The starting design was a nanobody of 114 residues, set against a group-specific protein from Paenibacillus.

Target sequence: MFHPTIFDNLKVALENIIYDLDNLDSQVLVTGREDILNMADMSRSISIMFEPVPAEGISAEVCLQASLKDLAAELLETPGEEPGCHLTLRFYIQICEEKQTCSAIEKLLYDIWNLHLPPVQILSHHFGDAPGIVNNKIEIAFPQQINENNMSDLPDMVEHMLITIKKLAPFSKA

Starting nanobody: DVQLQESGGGLVQAGGSLRLSCAASGSKSSILIMGWWRQAPGKEREFVARIVKLIDTELADSVKGRFTISIDSAENTLALQMNRLKPEDTAVYYCFAQGDGDYWGQGTQVTVSS

The predicted pose of the binder on its target:
């Protein structure tokens, strides 16, 4: 592409915010990064995974995704279309496998983020894991697409993720 | 510590408009959520409008279509545009912010005369 897309500009903004928290402030440790073109649907995504410093037994992920439709609408400058990116936040925590634990997490996250829909919680374990402990992959999908007009909000979002990690920490069995 | 300063309240005739502003200042803290609540004399404080940066806005049913909420994220300045005001909108309007804790402004009086 000759010009940066909305995706490229938002990706660089997220990278700068999160890596600065690692490199300059030592508040987080970046633990992973994926920059993917999905050939099945021609979507593009960037994921940045990080942990707080000091560790809380919880890791977090910011995932930004652009669909083929959004990328095409931007490049073609299609009238009436407002291209953007989908933003998903994830938190990874080990918890007690109890119904009340997931319900308490749901209420906490709803209150922290003022969500209309409850966060998705995906519970899993590996063969040989300690009984009664499960991995919880918590997903918060933002209902609206974002664009470059929202770029100044991204630092506050990442700081709110750090607050979320601190409030989730009491549930952690790691 | 976050401090919230409201402005823009006053007296207006029914059908008129007012614009409330709320500026956030003080110690640096993440402020993703800002909004407005109001309290009429003899009533409990009630929700008016909320903005969650990057996620959505929400307005109380009683003000939908008449009020609009917006934020200048760079300055953490919240605005409430109130159109087609009714006498029942008369209240003290409080700015609210949620970050590492809950923060409230001192309130600004809005009076809508018949």
């Amino acid at each position: 592409m000759f010009h940066p897309t909305i995706f490229d500009n938002l990706k660089v903004a997220l990278e700068n915010i999160i890596y600065d928290l690692d490199n300059l402030d030592s508040q987080v440790l970046v633990t992973g990064r994926e920059d993917i073109l999905n050939m099945a649907d021609m979507s593009r995504s960037i994921s940045i995974m990080f942990e707080p410093v000091p560790a809380e037994g919880i890791s977090a992920e910011v995932c930004l995704q652009a669909s083929l439709k959004d990328l095409a609408a931007e490049l073609l400058e299609t009238p009436g279309e407002e291209p953007g990116c989908h933003l998903t936040l994830r938190f990874y925590i080990q918890i007690c496998e109890e119904k009340q634990t997931c319900s308490a997490i749901e209420k906490l996250l709803y209150d922290i983020w003022n969500l209309h829909l409850p966060p998705v919680q995906i519970l899993s374990h590996h063969f040989g894991d300690a009984p009664g402990i499960v991995n919880n992959k918590i997903e918060i999908a933002f209902p609206q697409q974002i664009n470059e007009n929202n770029m100044s909000d991204l630092p506050d979002m990442v700081e709110h993720m750090l607050i979320t990690i601190k409030k989730l920490a009491p549930f952690s069995k790691a | 510590d976050v401090q919230l300063q409201e402005s823009g309240g006053g007296l207006v005739q029914a059908g008129g408009s007012l614009r409330l502003s709320c500026a956030a200042s003080g110690s640096k803290s993440s402020i993703l959520i800002m909004g407005w609540w109001r309290q009429a004399p003899g009533k409990e404080r009630e929700f008016v409008a909320r903005i969650v940066k990057l996620i959505d806005t929400e307005l109380a049913d009683s003000v939908k279509g008449r009020f609009t909420i917006s934020i200048d994220s760079a300055e953490n300045t919240l605005a409430l545009q109130m159109n087609r005001l009714k006498p029942e909108d008369t209240a003290v309007y409080y700015c609210f912010a949620q970050g590492d804790g809950d923060y409230w402004g001192q309130g600004t009086q809005v009076t809508v005369s018949s």

Residues are numbered sequentially along each chain, without an antibody numbering scheme. The nanobody sat on a surface of helices and adjoining loops. Its CDR1 laid Leu32 against target Trp113, Asp156, Met157 and His160. In CDR2, Leu54 and Ile55 met target Phe142, while Lys53 formed a salt bridge with target Asp156. CDR3 reached target Asp111 and Ile163.

All structures and outcomes described here are predictions from modelling, and none was measured experimentally. Each trial mutated the template, meaning the best nanobody up to that point, and was compared with it.

## Trial 1: D56L

The D56L variant's predicted engagement with the target faded. Binder Asp56 had hydrogen-bonded to target His116. Leucine still rested against that ring but had no polar group to offer it. Binder Ile55 gained a contact with target Trp113, apparently too little to compensate.

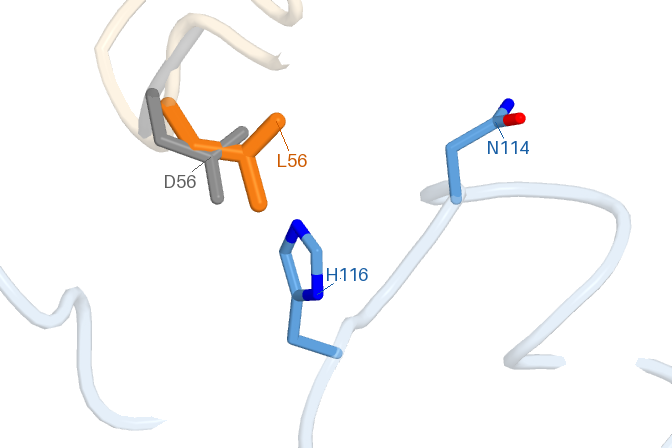
D56L beside target Asn114 and His116, with the old side chain in gray, the new one in orange and target residues in blue. Dashes in these pictures mark polar contacts in a single prediction; some don't hold up in repeat predictions, and the text doesn't count them.

## Trial 2: V52I

V52I seemed to hurt predicted binding. Both valine and isoleucine lay against target Asn114, but binder Arg50 no longer packed against that residue. The extra carbon may have crowded the side chains gathered around the asparagine.

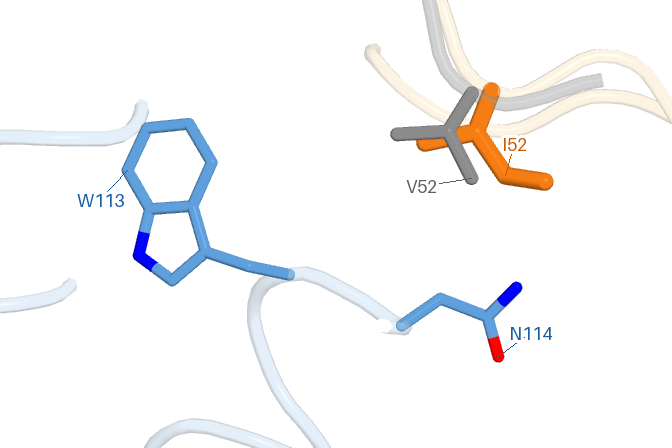
V52I with target Trp113 and Asn114.

## Trial 3: I55P+D100P

The modelled interface of I55P+D100P was far worse than the template's, and the variant could not be placed reliably. Binder Ile55 had covered target Phe142 and Pro143, and binder Asp100 had touched target Ile163. Proline restricts the backbone and removes its amide hydrogen, so either loop might have been distorted.

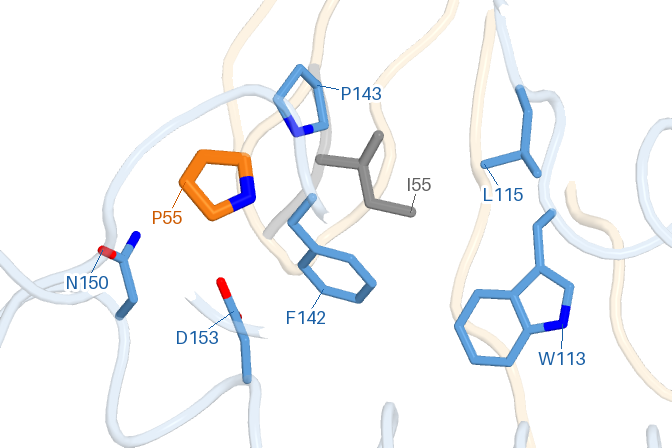
I55P, laid onto the template's pose, with target Trp113, Phe142 and Pro143 among the residues drawn.

## Trial 4: R50S+L54W

With R50S+L54W, predicted engagement fell sharply, leaving no dependable binding orientation. Binder Arg50 had hydrogen-bonded to target Asn114, while Leu54 had nestled among target Phe142, Asn150, Asp153 and Met157. Serine may have been too short or tryptophan too bulky, but their effects could not be separated.

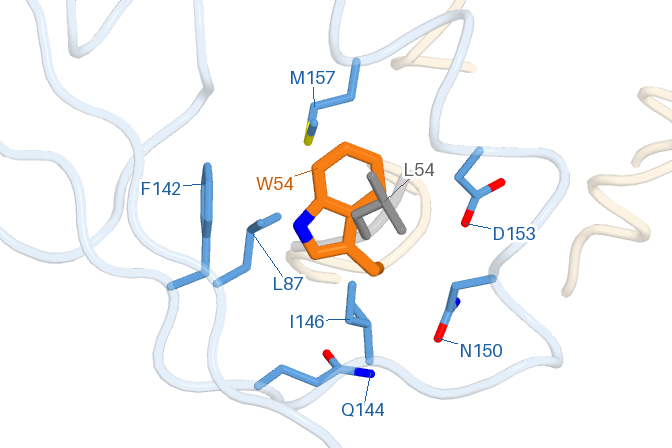
L54W with target residues including Phe142, Asn150, Asp153 and Met157.

## Trial 5: Q98P

Q98P appeared to weaken binding in the model. Binder Gln98 had hydrogen-bonded to the backbone of target Asp111, whereas proline made no lasting contact. Binder Ser30 also parted from target Glu159. The result suggested that position 98 needed reach and a hydrogen-bond donor.

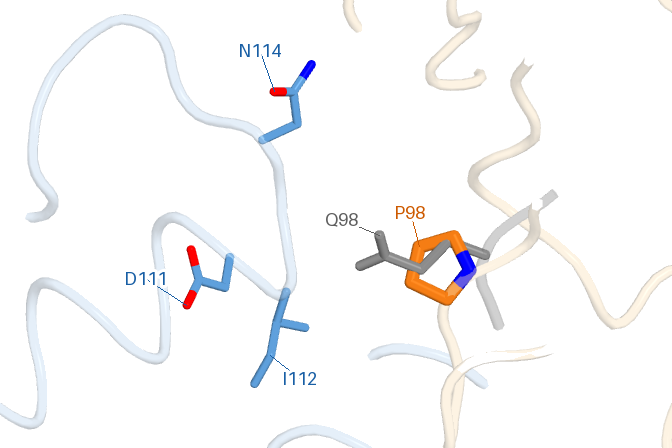
Q98P with target Asp111, Ile112 and Asn114.

## Trial 6: I33L

I33L gave a poorer predicted interface than the template. Binder residue 33 packed against target Asn114 in both forms, so the contacts did not explain the loss. Isoleucine branches closer to the backbone than leucine, which may have suited the loop's shape.

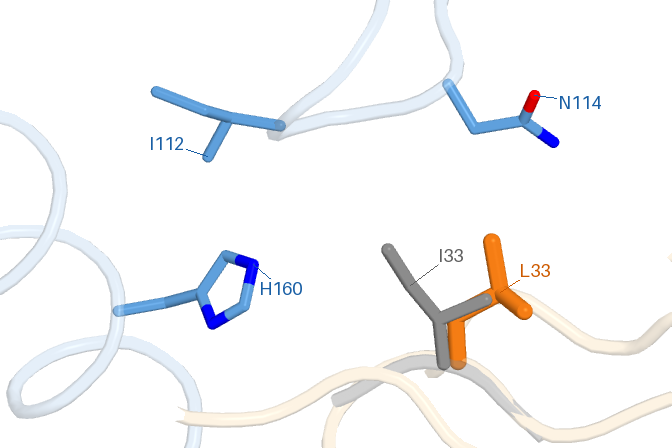
I33L with target Ile112, Asn114 and His160.

## Trial 7: L32Q+E58D

Predicted engagement held roughly steady with L32Q+E58D. Binder Gln32 kept leucine's contacts with target Trp113 and His160 but lost those with Asp156 and Met157. The shortened binder Asp58 no longer held target His116, while binder Ile55 picked up target Trp113. Either the lost contacts were worth little or other changes offset them.

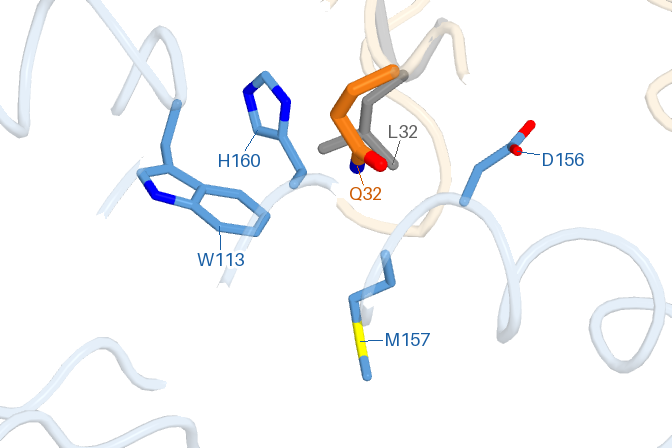
L32Q with target Trp113, Asp156, Met157 and His160.

## Trial 8: L54K

L54K seemed to damage predicted binding severely, and no convincing complex emerged. Binder Leu54 had lain against target Phe142 and Met157. Burying a charged amine beside such nonpolar side chains probably cost more than the nearby target Asp153 could repay.

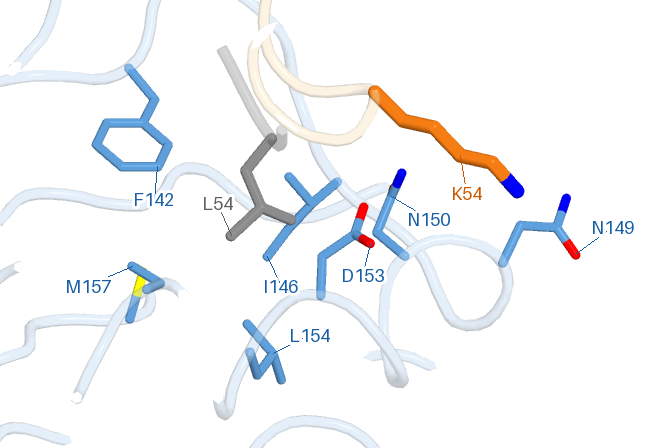
L54K, laid onto the template's pose, with target residues including Phe142, Ile146, Asp153 and Met157.

## Trial 9: L54V

The computed interface of L54V fell short of the template's. Valine kept target Asp153 and Met157 and met Ile146 and Leu154, but gave up Phe142 and Asn150. Nearby, binder Val52 left target Asn114, and binder Ile55 exchanged target Pro143 for Trp113. Nonpolar character alone was apparently insufficient, since the shorter side chain seemed to reseat CDR2 less favorably.

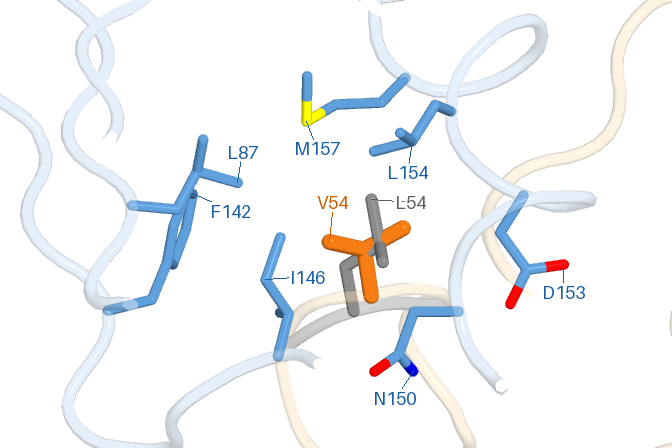
L54V with target residues including Phe142, Ile146, Asn150, Leu154 and Met157.

## Trial 10: L32F

The L32F variant's predicted engagement intensified, and it became the template. Phenylalanine touched the same target residues as leucine: Trp113, Asp156, Met157 and His160. The gain therefore probably came from fit, with a broad, flat ring lying more fully against the aromatic side chains and the methionine.

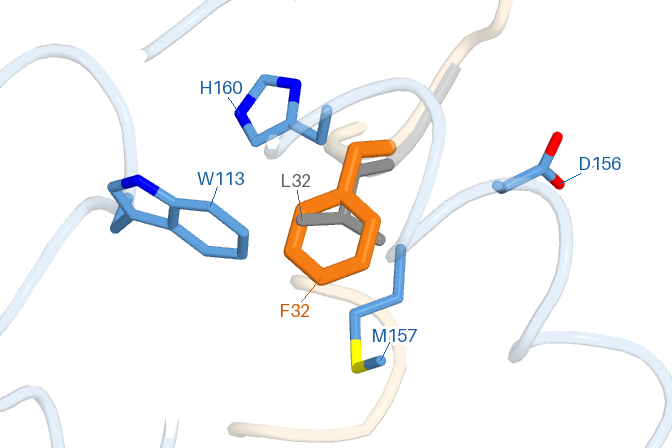
L32F with target Trp113, Asp156, Met157 and His160.

## Trial 11: D56Q

D56Q seemed to matter little for predicted binding. Binder Asp56 had hydrogen-bonded to target His116, whereas glutamine leaned on that ring and bonded to the backbone of target Asn114. Unlike leucine, it apparently replaced one polar interaction with another of similar value. The mutation was not kept.

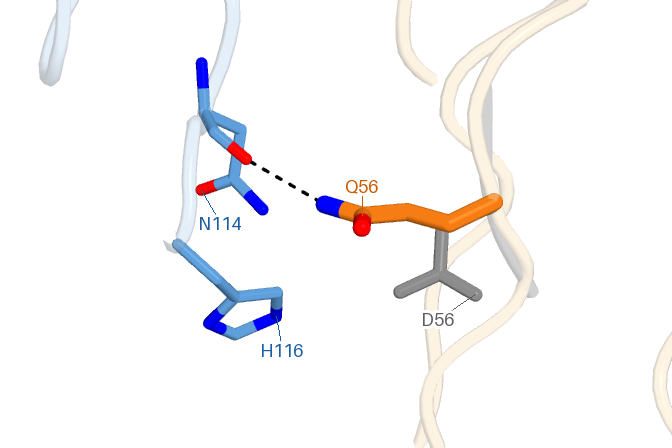
D56Q with target Asn114 and His116.

## Trial 12: K53I

The predicted interface of K53I was much worse than the template's, with no trustworthy placement on the target. Binder Lys53 had lain along target Asp153 and paired its charge with Asp156. Isoleucine removed that salt bridge and presented hydrocarbon to two carboxylates, a plausible cause of the loss.

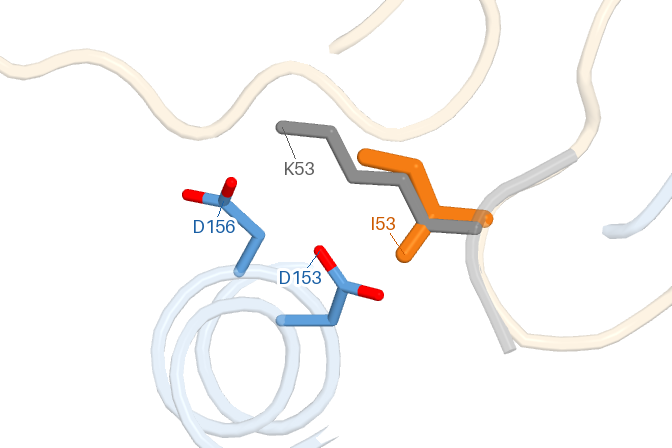
K53I with target Asp153 and Asp156.

## Trial 13: I31F

Modelled engagement strengthened with I31F, which joined L32F in the template. Binder residue 31 only grazed target Asp156 before and after, so the effect was probably indirect. Binder Lys28 gained a salt bridge to target Glu159, and binder Ile33 reached target His160. Meanwhile, binder Ser30, Gln98 and Asp100 lost contacts with target Glu159, Asp111 and Ile163, respectively. The ring may have changed how CDR1 settled.

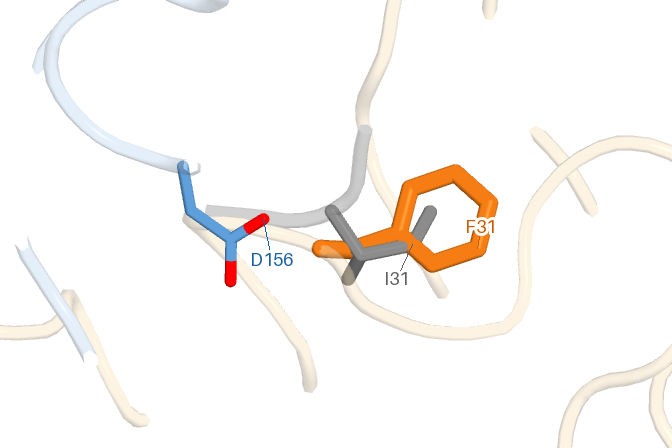
I31F with target Asp156.

## Trial 14: F31M+F32Q

F31M+F32Q looked detrimental to predicted binding. Binder Met31 remained marginal to the interface. Binder Gln32 lost target Asp156 but kept Trp113, Met157 and His160, adding a hydrogen bond to the Met157 backbone. Binder Ser30 and Gln98 lost hydrogen bonds and Ile33 left target His160, although Ser30 and framework Ser73 gained other contacts. Both favorable rings had been removed together, so neither mutation could be blamed alone.

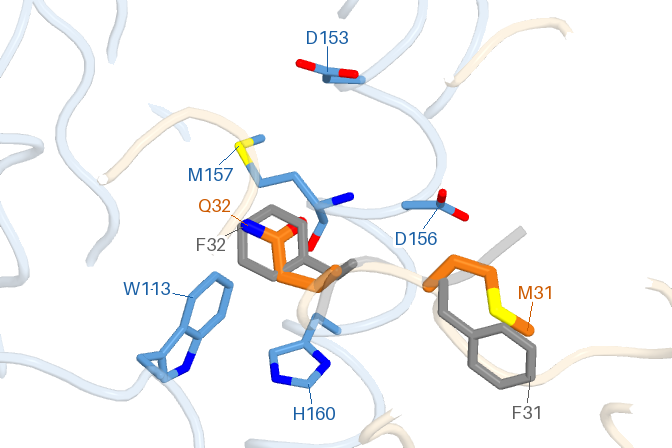
F31M+F32Q with target Trp113, Asp153, Asp156, Met157 and His160.

## Trial 15: D56Q

On the template carrying both phenylalanines, D56Q gave a predicted interface of about equal quality. Glutamine preserved aspartate's packing and hydrogen bond with target His116 and added a bond to the backbone of target Asn114. That addition brought no clear benefit, and the template was unchanged.

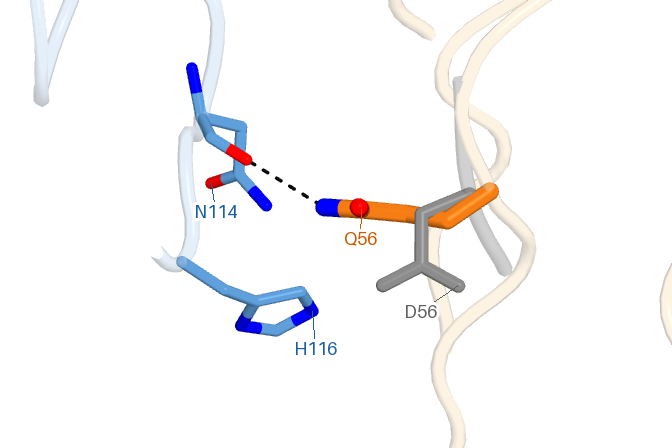
D56Q with target Asn114 and His116.

## Trial 16: D56Q+Q98K

Predicted engagement rose with D56Q+Q98K, and both mutations were kept. Binder Gln98 had by then been bonded to the backbone of target Ile112. Lysine instead lay along target Asp111 and Ile112 and formed a salt bridge with Asp111. Binder Gln56 again bonded to target Asn114 and His116. Binder Glu58 gained a hydrogen bond to His116, while Arg50 lost its bond to Asn114 and Ile33 left target His160. Because D56Q alone had been neutral, the lysine probably supplied the gain, though it was never tried without Gln56.

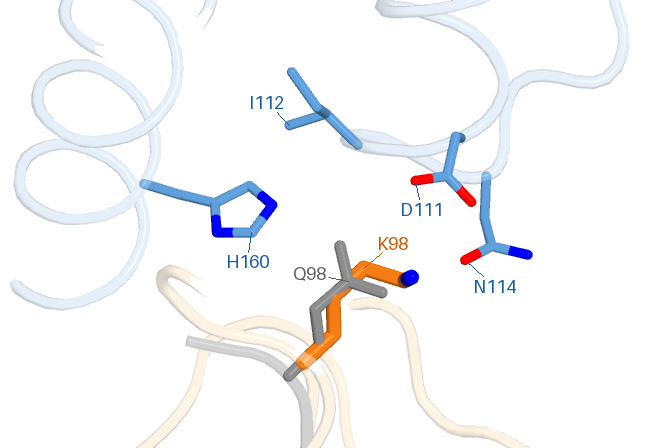
Q98K with target Asp111, Ile112, Asn114 and His160.

## The resulting design

The best design carried I31F+L32F+D56Q+Q98K. It was predicted to bind far better than the starting nanobody, with a confidently modelled interface.

Final nanobody: DVQLQESGGGLVQAGGSLRLSCAASGSKSSFFIMGWWRQAPGKEREFVARIVKLIQTELADSVKGRFTISIDSAENTLALQMNRLKPEDTAVYYCFAKGDGDYWGQGTQVTVSS

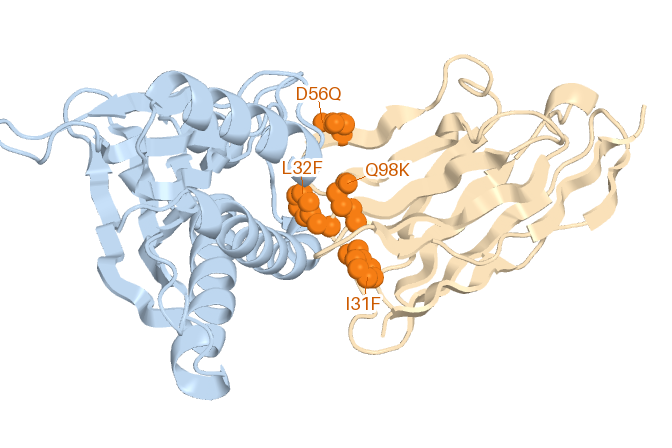
The whole final complex, with the target in pale blue, the binder in pale orange and the side chains that differ from the start as orange spheres.

The predictions favored two nonpolar anchors on the binder. Position 32 did best with phenylalanine against target Trp113, Met157 and His160, and position 54 with leucine against target Phe142 and Met157, flanked by Ile55. Phenylalanine at binder position 31 helped despite little direct contact.

Around these anchors, the models favored lysines facing the target's acids, with binder Lys53 at Asp156 and, on less direct evidence, Lys98 at Asp111. Binder position 56, beside target His116, accepted aspartate or glutamine, both able to hydrogen-bond. Near target Asn114, binder Ile33 and Val52 were preferred to the close relatives tried.

The predictions argued against lysine or valine at binder position 54, against the nonpolar replacements tried at 53 and 56, and against proline at 98. Prolines at 55 and 100, and serine at 50 with tryptophan at 54, fared very poorly as pairs, although their individual costs remained unknown.